# Changing a nanobody against a Sinorhizobium ATPase

The target is an ATPase from Sinorhizobium, possibly one domain of it: MKERFTYSTYIRCSPDLLWQALTAREVTRQYWAGTWQECDWSRGSPWRLVAPDGRTADSGEVLEADRPNKLVISWRDELHEELRQEGHSKVSYVLEEIGTSVKLTVIQESEVENSVAIAAMSKGWPHLFASVKSLLETGYPLEETRAWPVDL

The starting nanobody, numbered sequentially like the target: EVQLVESGGGVVQPGRSLRLSCAASGFDFKFMTNHWVRQAPGKGLEWIGYIRLGGATEYNPSLKSLVTISRDDSTNTLYLQMNSLRAEDTAIYYCAKEWLPPDSENPLGAIDYWGKGTLVTVSS

The two are predicted to dock like this:
Amino acid sequence: MKERFTYSTYIRCSPDLLWQALTAREVTRQYWAGTWQECDWSRGSPWRLVAPDGRTADSGEVLEADRPNKLVISWRDELHEELRQEGHSKVSYVLEEIGTSVKLTVIQESEVENSVAIAAMSKGWPHLFASVKSLLETGYPLEETRAWPVDL
Amino acid sequence: EVQLVESGGGVVQPGRSLRLSCAASGFDFKFMTNHWVRQAPGKGLEWIGYIRLGGATEYNPSLKSLVTISRDDSTNTLYLQMNSLRAEDTAIYYCAKEWLPPDSENPLGAIDYWGKGTLVTVSS
């Protein structure tokens, strides 16, 4: 892999609760711009992030699913042609139980030098994880991560 | 398939308490907003309150002292405890769900599934 982004945060929850928040079909509607996920979460299964209007926003395949410790998927943007042309990146979620908290790490890797897709998600991942943290710790996600972008 | 099935309704004397249940299946119960709503005969819908993950609750201010919403995530069951029941509490009681946290100005606006309701009659 020629490009890599890593981000970690800490969430007061169990690893299995966090796994459910990351994988459940409709929970992303609350923190990820109104999207839902279509996936069986078995190795080799297709994965889709579906926009509120029904278009496929992102797609990939489950590469590894070791509940509740590690989830690895391939990932391609399907709505922005230039990002789609970069092909699939690899996204890993790593959950490490530390006391009463979980350290959640996202690692996104690509074969594309100076990947525009990874650069875009370097802003997105911290915001999305902050919203998941808010959801699990307070019962409410951040309002700023709920709405689908205007004109997209 | 989403299902919400209310139970525990019936005839109860004024001044008594009653606990309603709602059995939920087919969705990520603990992560959703779960509501109680009632409709008295000849009246519109009256929102009672909701509960979210971690016990986060909000209530209709006019009912807050009379009701308590709770849930059991291990059995996917939503509860409504009602105390000091009065004749005006006679209504069909519905549980409902929505996938977003509700707007404080319009708590019913994003409900996407309703149960069939259970009738509570408060009568001597």

All structures and binding outcomes here are computed predictions, and none is a measurement.

## 1. F31L

Problem: Binder F31, in CDR1, rests against the target's helical residues L17, Q20, A21, V27 and L136, and its backbone hydrogen bonds to target Q30. True or false: F31L is predicted to cost the binder some binding.

Solution: True; much of the predicted binding is lost. L31 keeps the backbone bond but no longer reaches target A21 or L136. Leucine is probably too small to cover this patch as the ring does, and new contacts elsewhere do not compensate. The starting design remains the baseline.

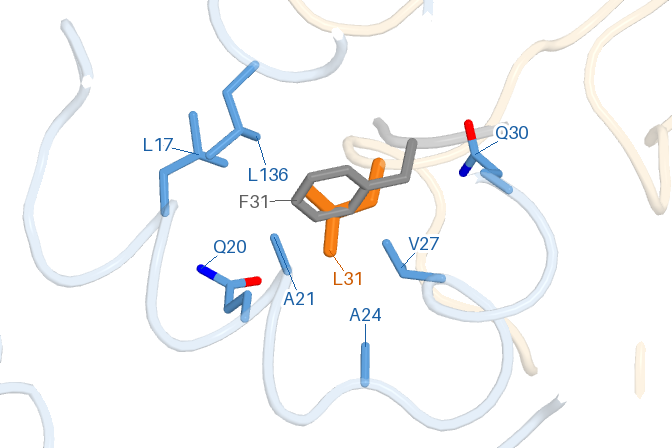
F31L beside target L17, A21, V27 and L136, with the old side chain gray, the new one orange and target residues blue. Only one of the repeated predictions is pictured each time, with dashes for its possible hydrogen bonds; the text counts only contacts that most of the models share.

## 2. K30G and P101V

Problem: Binder K30, in CDR1, touches target L17, while binder P101, in CDR3, lies against target loop residues Y140 and P141. What is the predicted effect of K30G with P101V on binding?

Solution: Positive, and this candidate becomes the baseline. G30 makes no lasting contact. V101 keeps proline's partners and adds target R146, through both packing and a hydrogen bond from the binder backbone. Removing the proline ring may let CDR3 settle closer, although neither change can be credited alone.

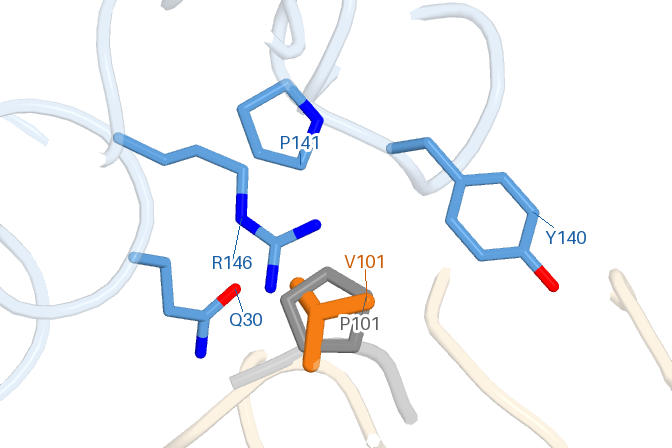
P101V with target Q30, Y140, P141 and R146.

## 3. L53V and W99P

Problem: Binder L53, in CDR2, meets target L136. Binder W99, in CDR3, leans on target E26 and hydrogen bonds through its backbone to target Q30. Which direction does predicted binding move with L53V and W99P?

Solution: Sharply downward, so the baseline stands. The candidate cannot be placed reliably on the target. Valine shortens a hydrophobic contact and proline constrains a hydrogen-bonding stretch of backbone, so either or both could be responsible.

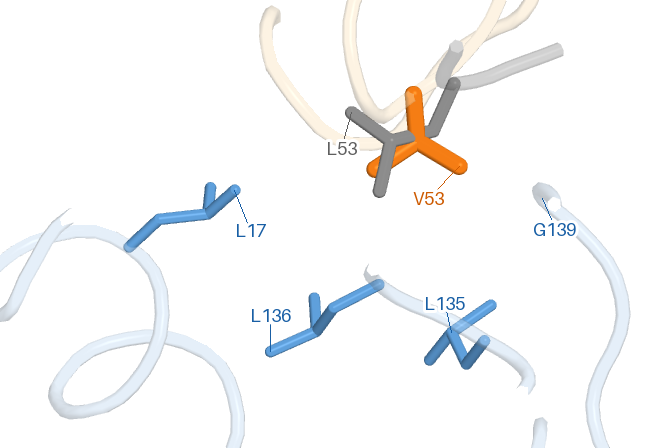
L53V with target L17, L135, L136 and G139.

## 4. W99K

Problem: This candidate changes only binder W99, the contact for target E26 and Q30. True or false: W99K would weaken modelled binding.

Solution: True, by a wide margin, and the change is dropped. No dependable bound arrangement emerges. Lysine might seem a good partner for target E26, but target R29 is also close and may repel it.

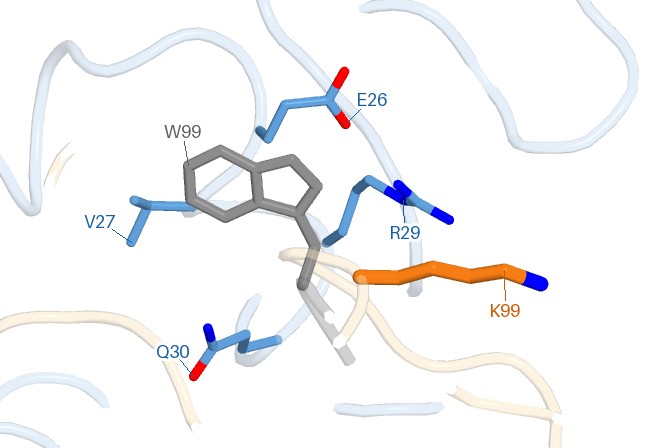
W99K laid onto the baseline's pose, near target E26, V27, R29 and Q30.

## 5. F31L and E58N

Problem: Binder F31 now covers target L17, Q20, A21, V27, L135 and L136, while binder E58, in CDR2, only grazes target Y140. What effect do F31L and E58N have on computed binding?

Solution: Strongly negative, and neither is kept. L31 misses target L135 and L136, and N58 has no stable partner. Since F31L alone also fares badly in candidate 1, the missing ring is the likelier cause.

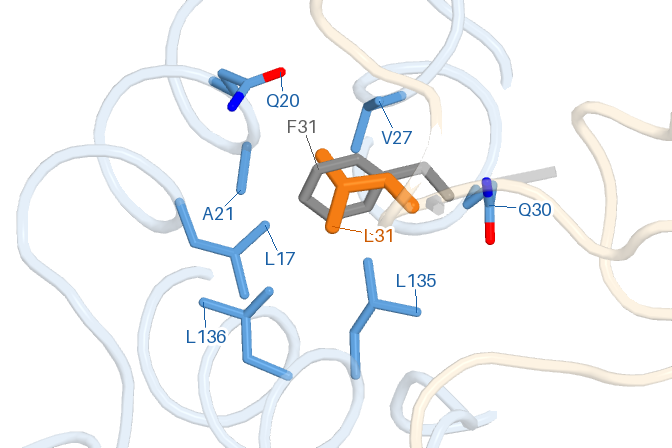
F31L with target L17, V27, L135 and L136.

## 6. G54R

Problem: Binder G54, in CDR2, has no side chain and no persistent contact with the target. Which way does predicted binding move with G54R?

Solution: Upward, and G54R joins the baseline. R54 lies along the target helix end at L136, E137 and T138 and hydrogen bonds to the backbones of target R12 and L136. Covering this surface apparently outweighs the loss of the hydrogen bond between binder V101 and target R146.

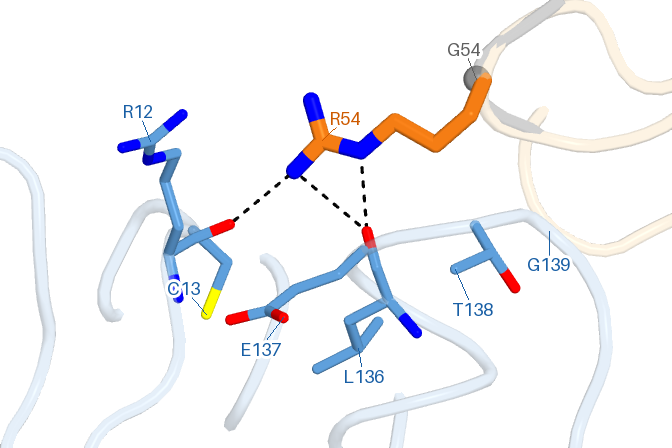
G54R with target R12, L136, E137 and T138.

## 7. Y50H

Problem: Binder Y50, in CDR2, hydrogen bonds to target Y140. True or false: Y50H is expected to cost some binding.

Solution: True; predicted binding falls steeply, and Y50 stays. H50 only brushes target Y140, probably because histidine is too short to stand in for the tyrosine hydroxyl. Binder E58 picks up a bond to that residue, but binder R52 loses its bond to target Q30, suggesting that the disturbance spreads.

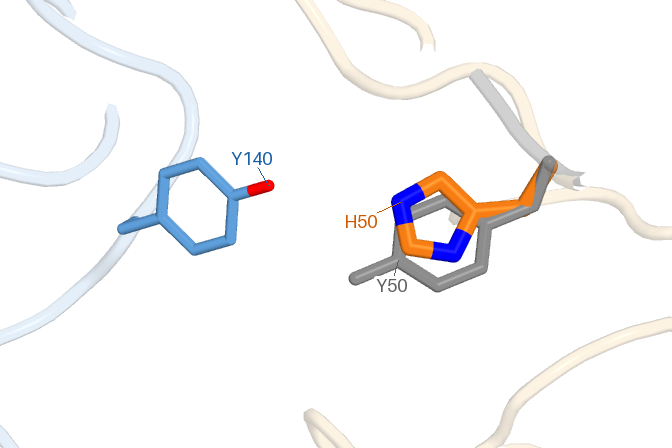
Y50H with target Y140.

## 8. W99D

Problem: Binder W99 rests on the acidic target E26, with its backbone bonded to target Q30. How does W99D affect predicted binding?

Solution: Positively, making this candidate the baseline. D99 keeps the backbone bond and forms a salt bridge with target R29, while binder M32 regains contact with target E26. The bridge seems to outweigh the like charge of E26 nearby. Lysine's poor showing at this position fits the same reading: target R29 is the charge to complement.

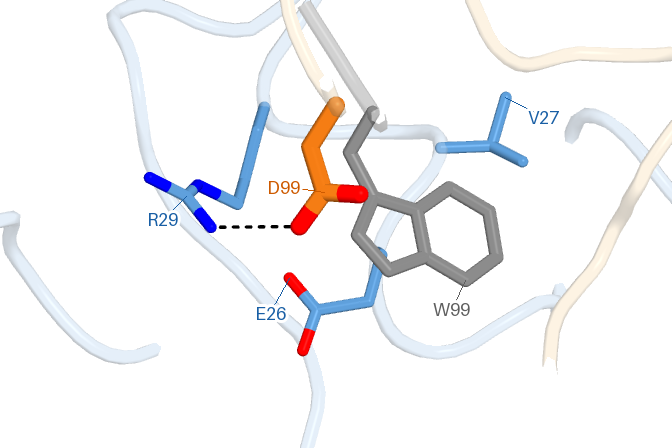
W99D with target E26, V27 and R29.

## 9. R52I

Problem: Binder R52, in CDR2, hydrogen bonds to target Q30 and the backbone of target G139, and lies against target Y140. Which direction does modelled binding take with R52I?

Solution: Far downward, so R52 is retained. The candidate has no convincing position on the target. Isoleucine's short side chain cannot donate hydrogen bonds, so it presumably breaks a link spanning a target helix and loop.

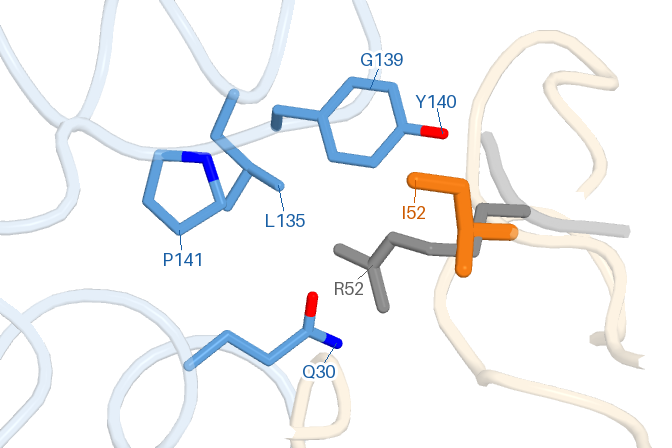
R52I with target Q30, G139 and Y140.

## 10. R52Q and R54I

Problem: Binder R52 engages target Q30, G139 and Y140, while binder R54 engages target R12 and L136 through T138. True or false: R52Q with R54I would reduce predicted binding.

Solution: True, and severely; the baseline is unchanged. No reliable complex is predicted. Glutamine lacks arginine's reach and charge, and isoleucine offers no side-chain hydrogen bonds. Both losses could matter, and this pair does not separate them.

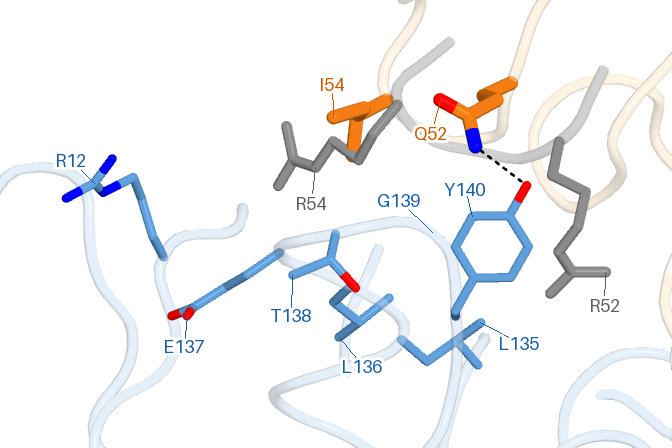
R52Q and R54I with target R12, L136, G139 and Y140.

## 11. F31R

Problem: Binder F31 sits among target L17, Q20, A21, V27, L135 and L136. What is the effect of F31R on computed binding?

Solution: Heavily negative, so F31 remains. The candidate finds no well-defined placement. Arginine is large, but burying its charge among mostly nonpolar residues is probably costly. Together with F31L, this suggests that the patch needs both bulk and hydrophobicity.

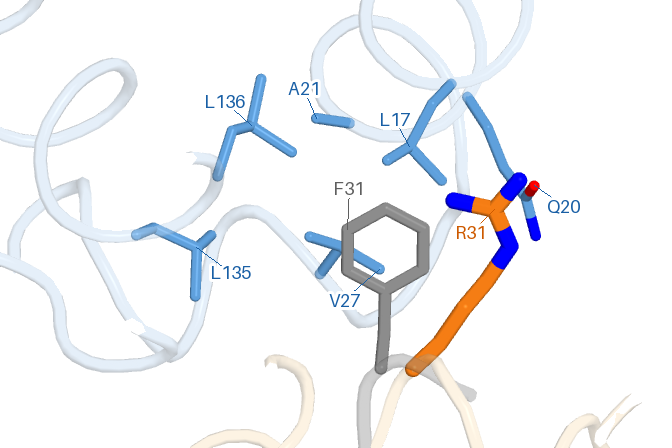
F31R laid onto the baseline's pose, near target L17, V27, L135 and L136.

## 12. T57Y and V101L

Problem: Binder T57, in CDR2, skims target Y140, and binder V101 contacts target Y140, P141 and R146. Which way does predicted binding go with T57Y and V101L?

Solution: Downward, though less steeply than with the earlier losses, and neither change is kept. Y57 still only skims target Y140. L101 holds target P141 and R146 but trades Y140 for Q30. The longer leucine may fit this loop less well, although T57Y could also contribute.

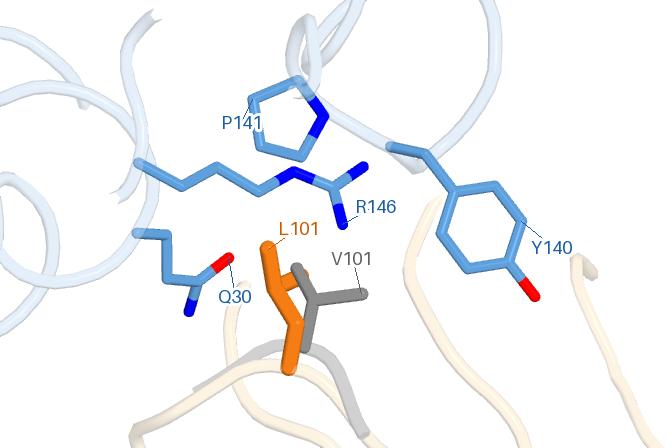
V101L with target Q30, Y140, P141 and R146.

## 13. A56Y and V101N

Problem: Binder A56, in CDR2, and binder V101 both touch target Y140, and V101 also meets target P141 and R146. True or false: A56Y with V101N would cost modelled binding.

Solution: True, a great deal, and the baseline holds. Y56 contacts target T138 instead, while N101 gives up valine's packing for a hydrogen bond to the backbone of target R29. Binder R52 also switches a bond from target Q30 to Y140. Added bulk, added polarity or both probably disturb the fit around the target loop.

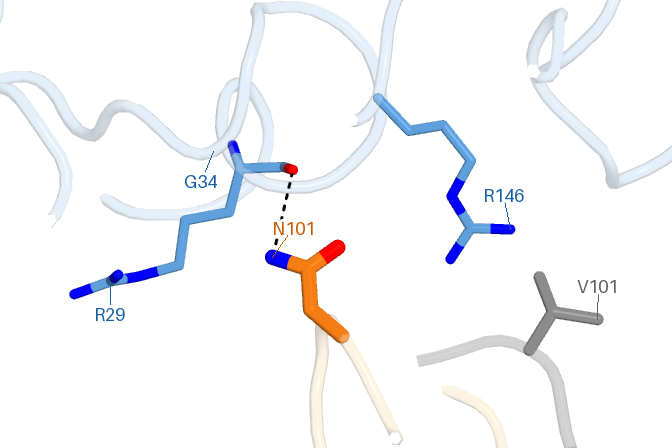
V101N with target R29, G34 and R146, the old binder laid onto the new pose.

## 14. L53K

Problem: Binder L53 now nestles against target L135 and L136. What effect does L53K have on predicted binding?

Solution: Very negative, and L53 is kept. The bound arrangement becomes uncertain. Two target leucines offer nothing to balance lysine's charge, so this position probably needs a nonpolar side chain.

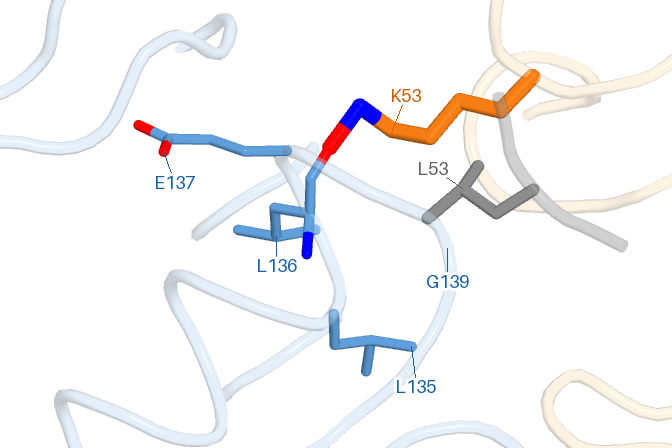
L53K with target L135, L136, E137 and G139.

## 15. R54G

Problem: Binder R54 covers target L136 through T138 and bonds to the backbones of target R12 and L136. Where does computed binding move when R54G restores the original glycine?

Solution: Steeply downward, so R54 stays. No trustworthy placement remains, plausibly because all those side-chain contacts vanish. Earlier baselines do dock with G54, but they also carry W99, which hints that the D99 design depends more on position 54.

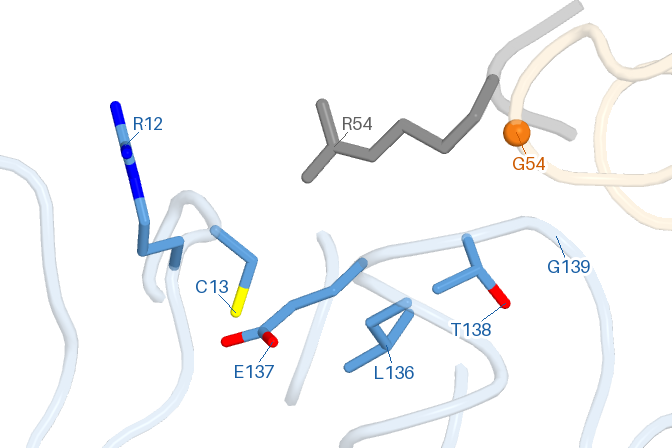
R54G laid onto the baseline's pose, near target R12, L136, E137 and T138.

## 16. R54Q

Problem: Binder R54 brings a positive charge alongside target E137 while bonding to the target backbone at R12 and L136. True or false: R54Q would cost some predicted binding.

Solution: False; predicted binding is about the same, and without a gain the baseline keeps R54. Q54 still lies along target L136, E137 and T138 and bonds to the L136 backbone. Those shared contacts appear to matter more than the charge or the bond to target R12.

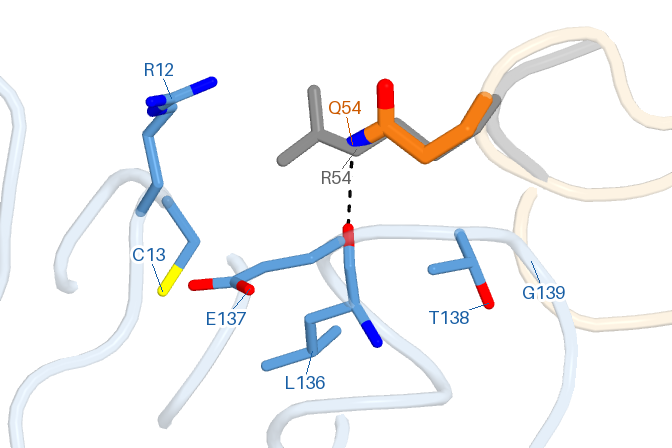
R54Q with target R12, L136, E137 and T138.

## 17. P102V

Problem: Binder P102, in CDR3, makes no regular contact with the target. What is the effect of P102V on modelled binding?

Solution: Strongly negative, and the change is discarded. V102 is no more engaged, but binder R52 and D99 lose their hydrogen bonds to target Q30, and binder V101 loses target R146. Proline probably holds CDR3 in a shape that lets other residues reach their partners.

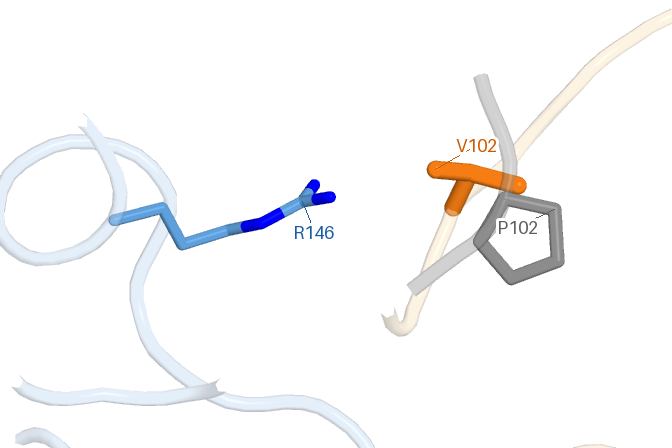
P102V with target R146.

## 18. A56I

Problem: The methyl group of binder A56 sits beside target Y140. Which direction does predicted binding move with A56I?

Solution: Far downward, leaving the baseline as it is. I56 touches target G139 as well as Y140, but binder Y50 loses its bond to Y140. Binder R54 gains a bond to the target E137 backbone while losing its R12 bond and L136 packing. As may also happen with tyrosine here, extra bulk seems to displace neighbouring contacts.

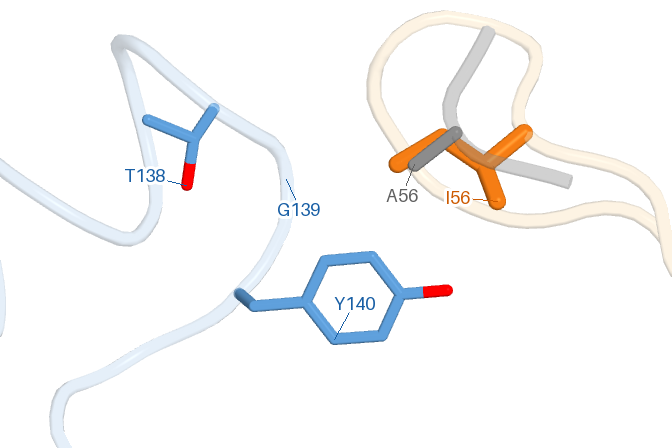
A56I with target T138, G139 and Y140.

## What the predictions favor

Candidate 8 is the best overall. It carries K30G, G54R, W99D and P101V, has a confidently modelled interface, and is predicted to bind far better than the starting design.

Its sequence: EVQLVESGGGVVQPGRSLRLSCAASGFDFGFMTNHWVRQAPGKGLEWIGYIRLRGATEYNPSLKSLVTISRDDSTNTLYLQMNSLRAEDTAIYYCAKEDLVPDSENPLGAIDYWGKGTLVTVSS

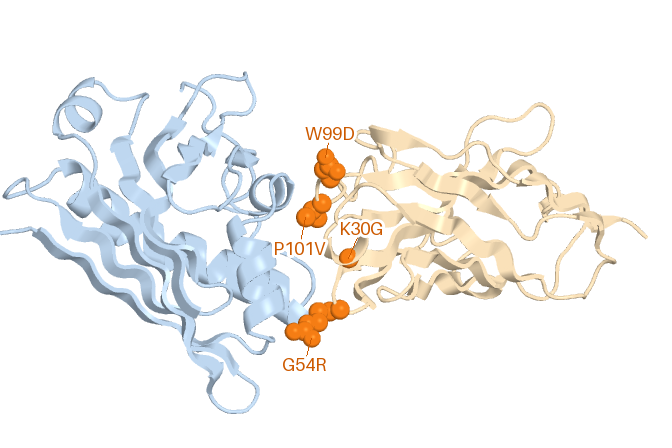
The whole final complex, with the target pale blue, the binder pale orange and side chains that differ from the start as orange spheres.

The predictions favor hydrophobic cover for the target's helical patch around L17, A21, V27, L135 and L136, supplied by an aromatic ring at binder position 31 and leucine at 53. Beside it, binder position 54 does best with arginine or glutamine, which can both lie along the helix end and hydrogen bond to its backbone.

Around target Y140, they favor binder Y50 and R52 for hydrogen bonds, a small alanine at 56 and a compact valine at 101, although valine is judged only in paired changes. An acidic residue at binder position 99 complements target R29, and binder P102 appears to support the shape of CDR3.

The predictions argue against positive charge at binder positions 31, 53 and 99, shorter side chains at 31, 50 and 52, glycine at 54, added bulk at 56, and replacing P102 merely because it has no steady contact of its own.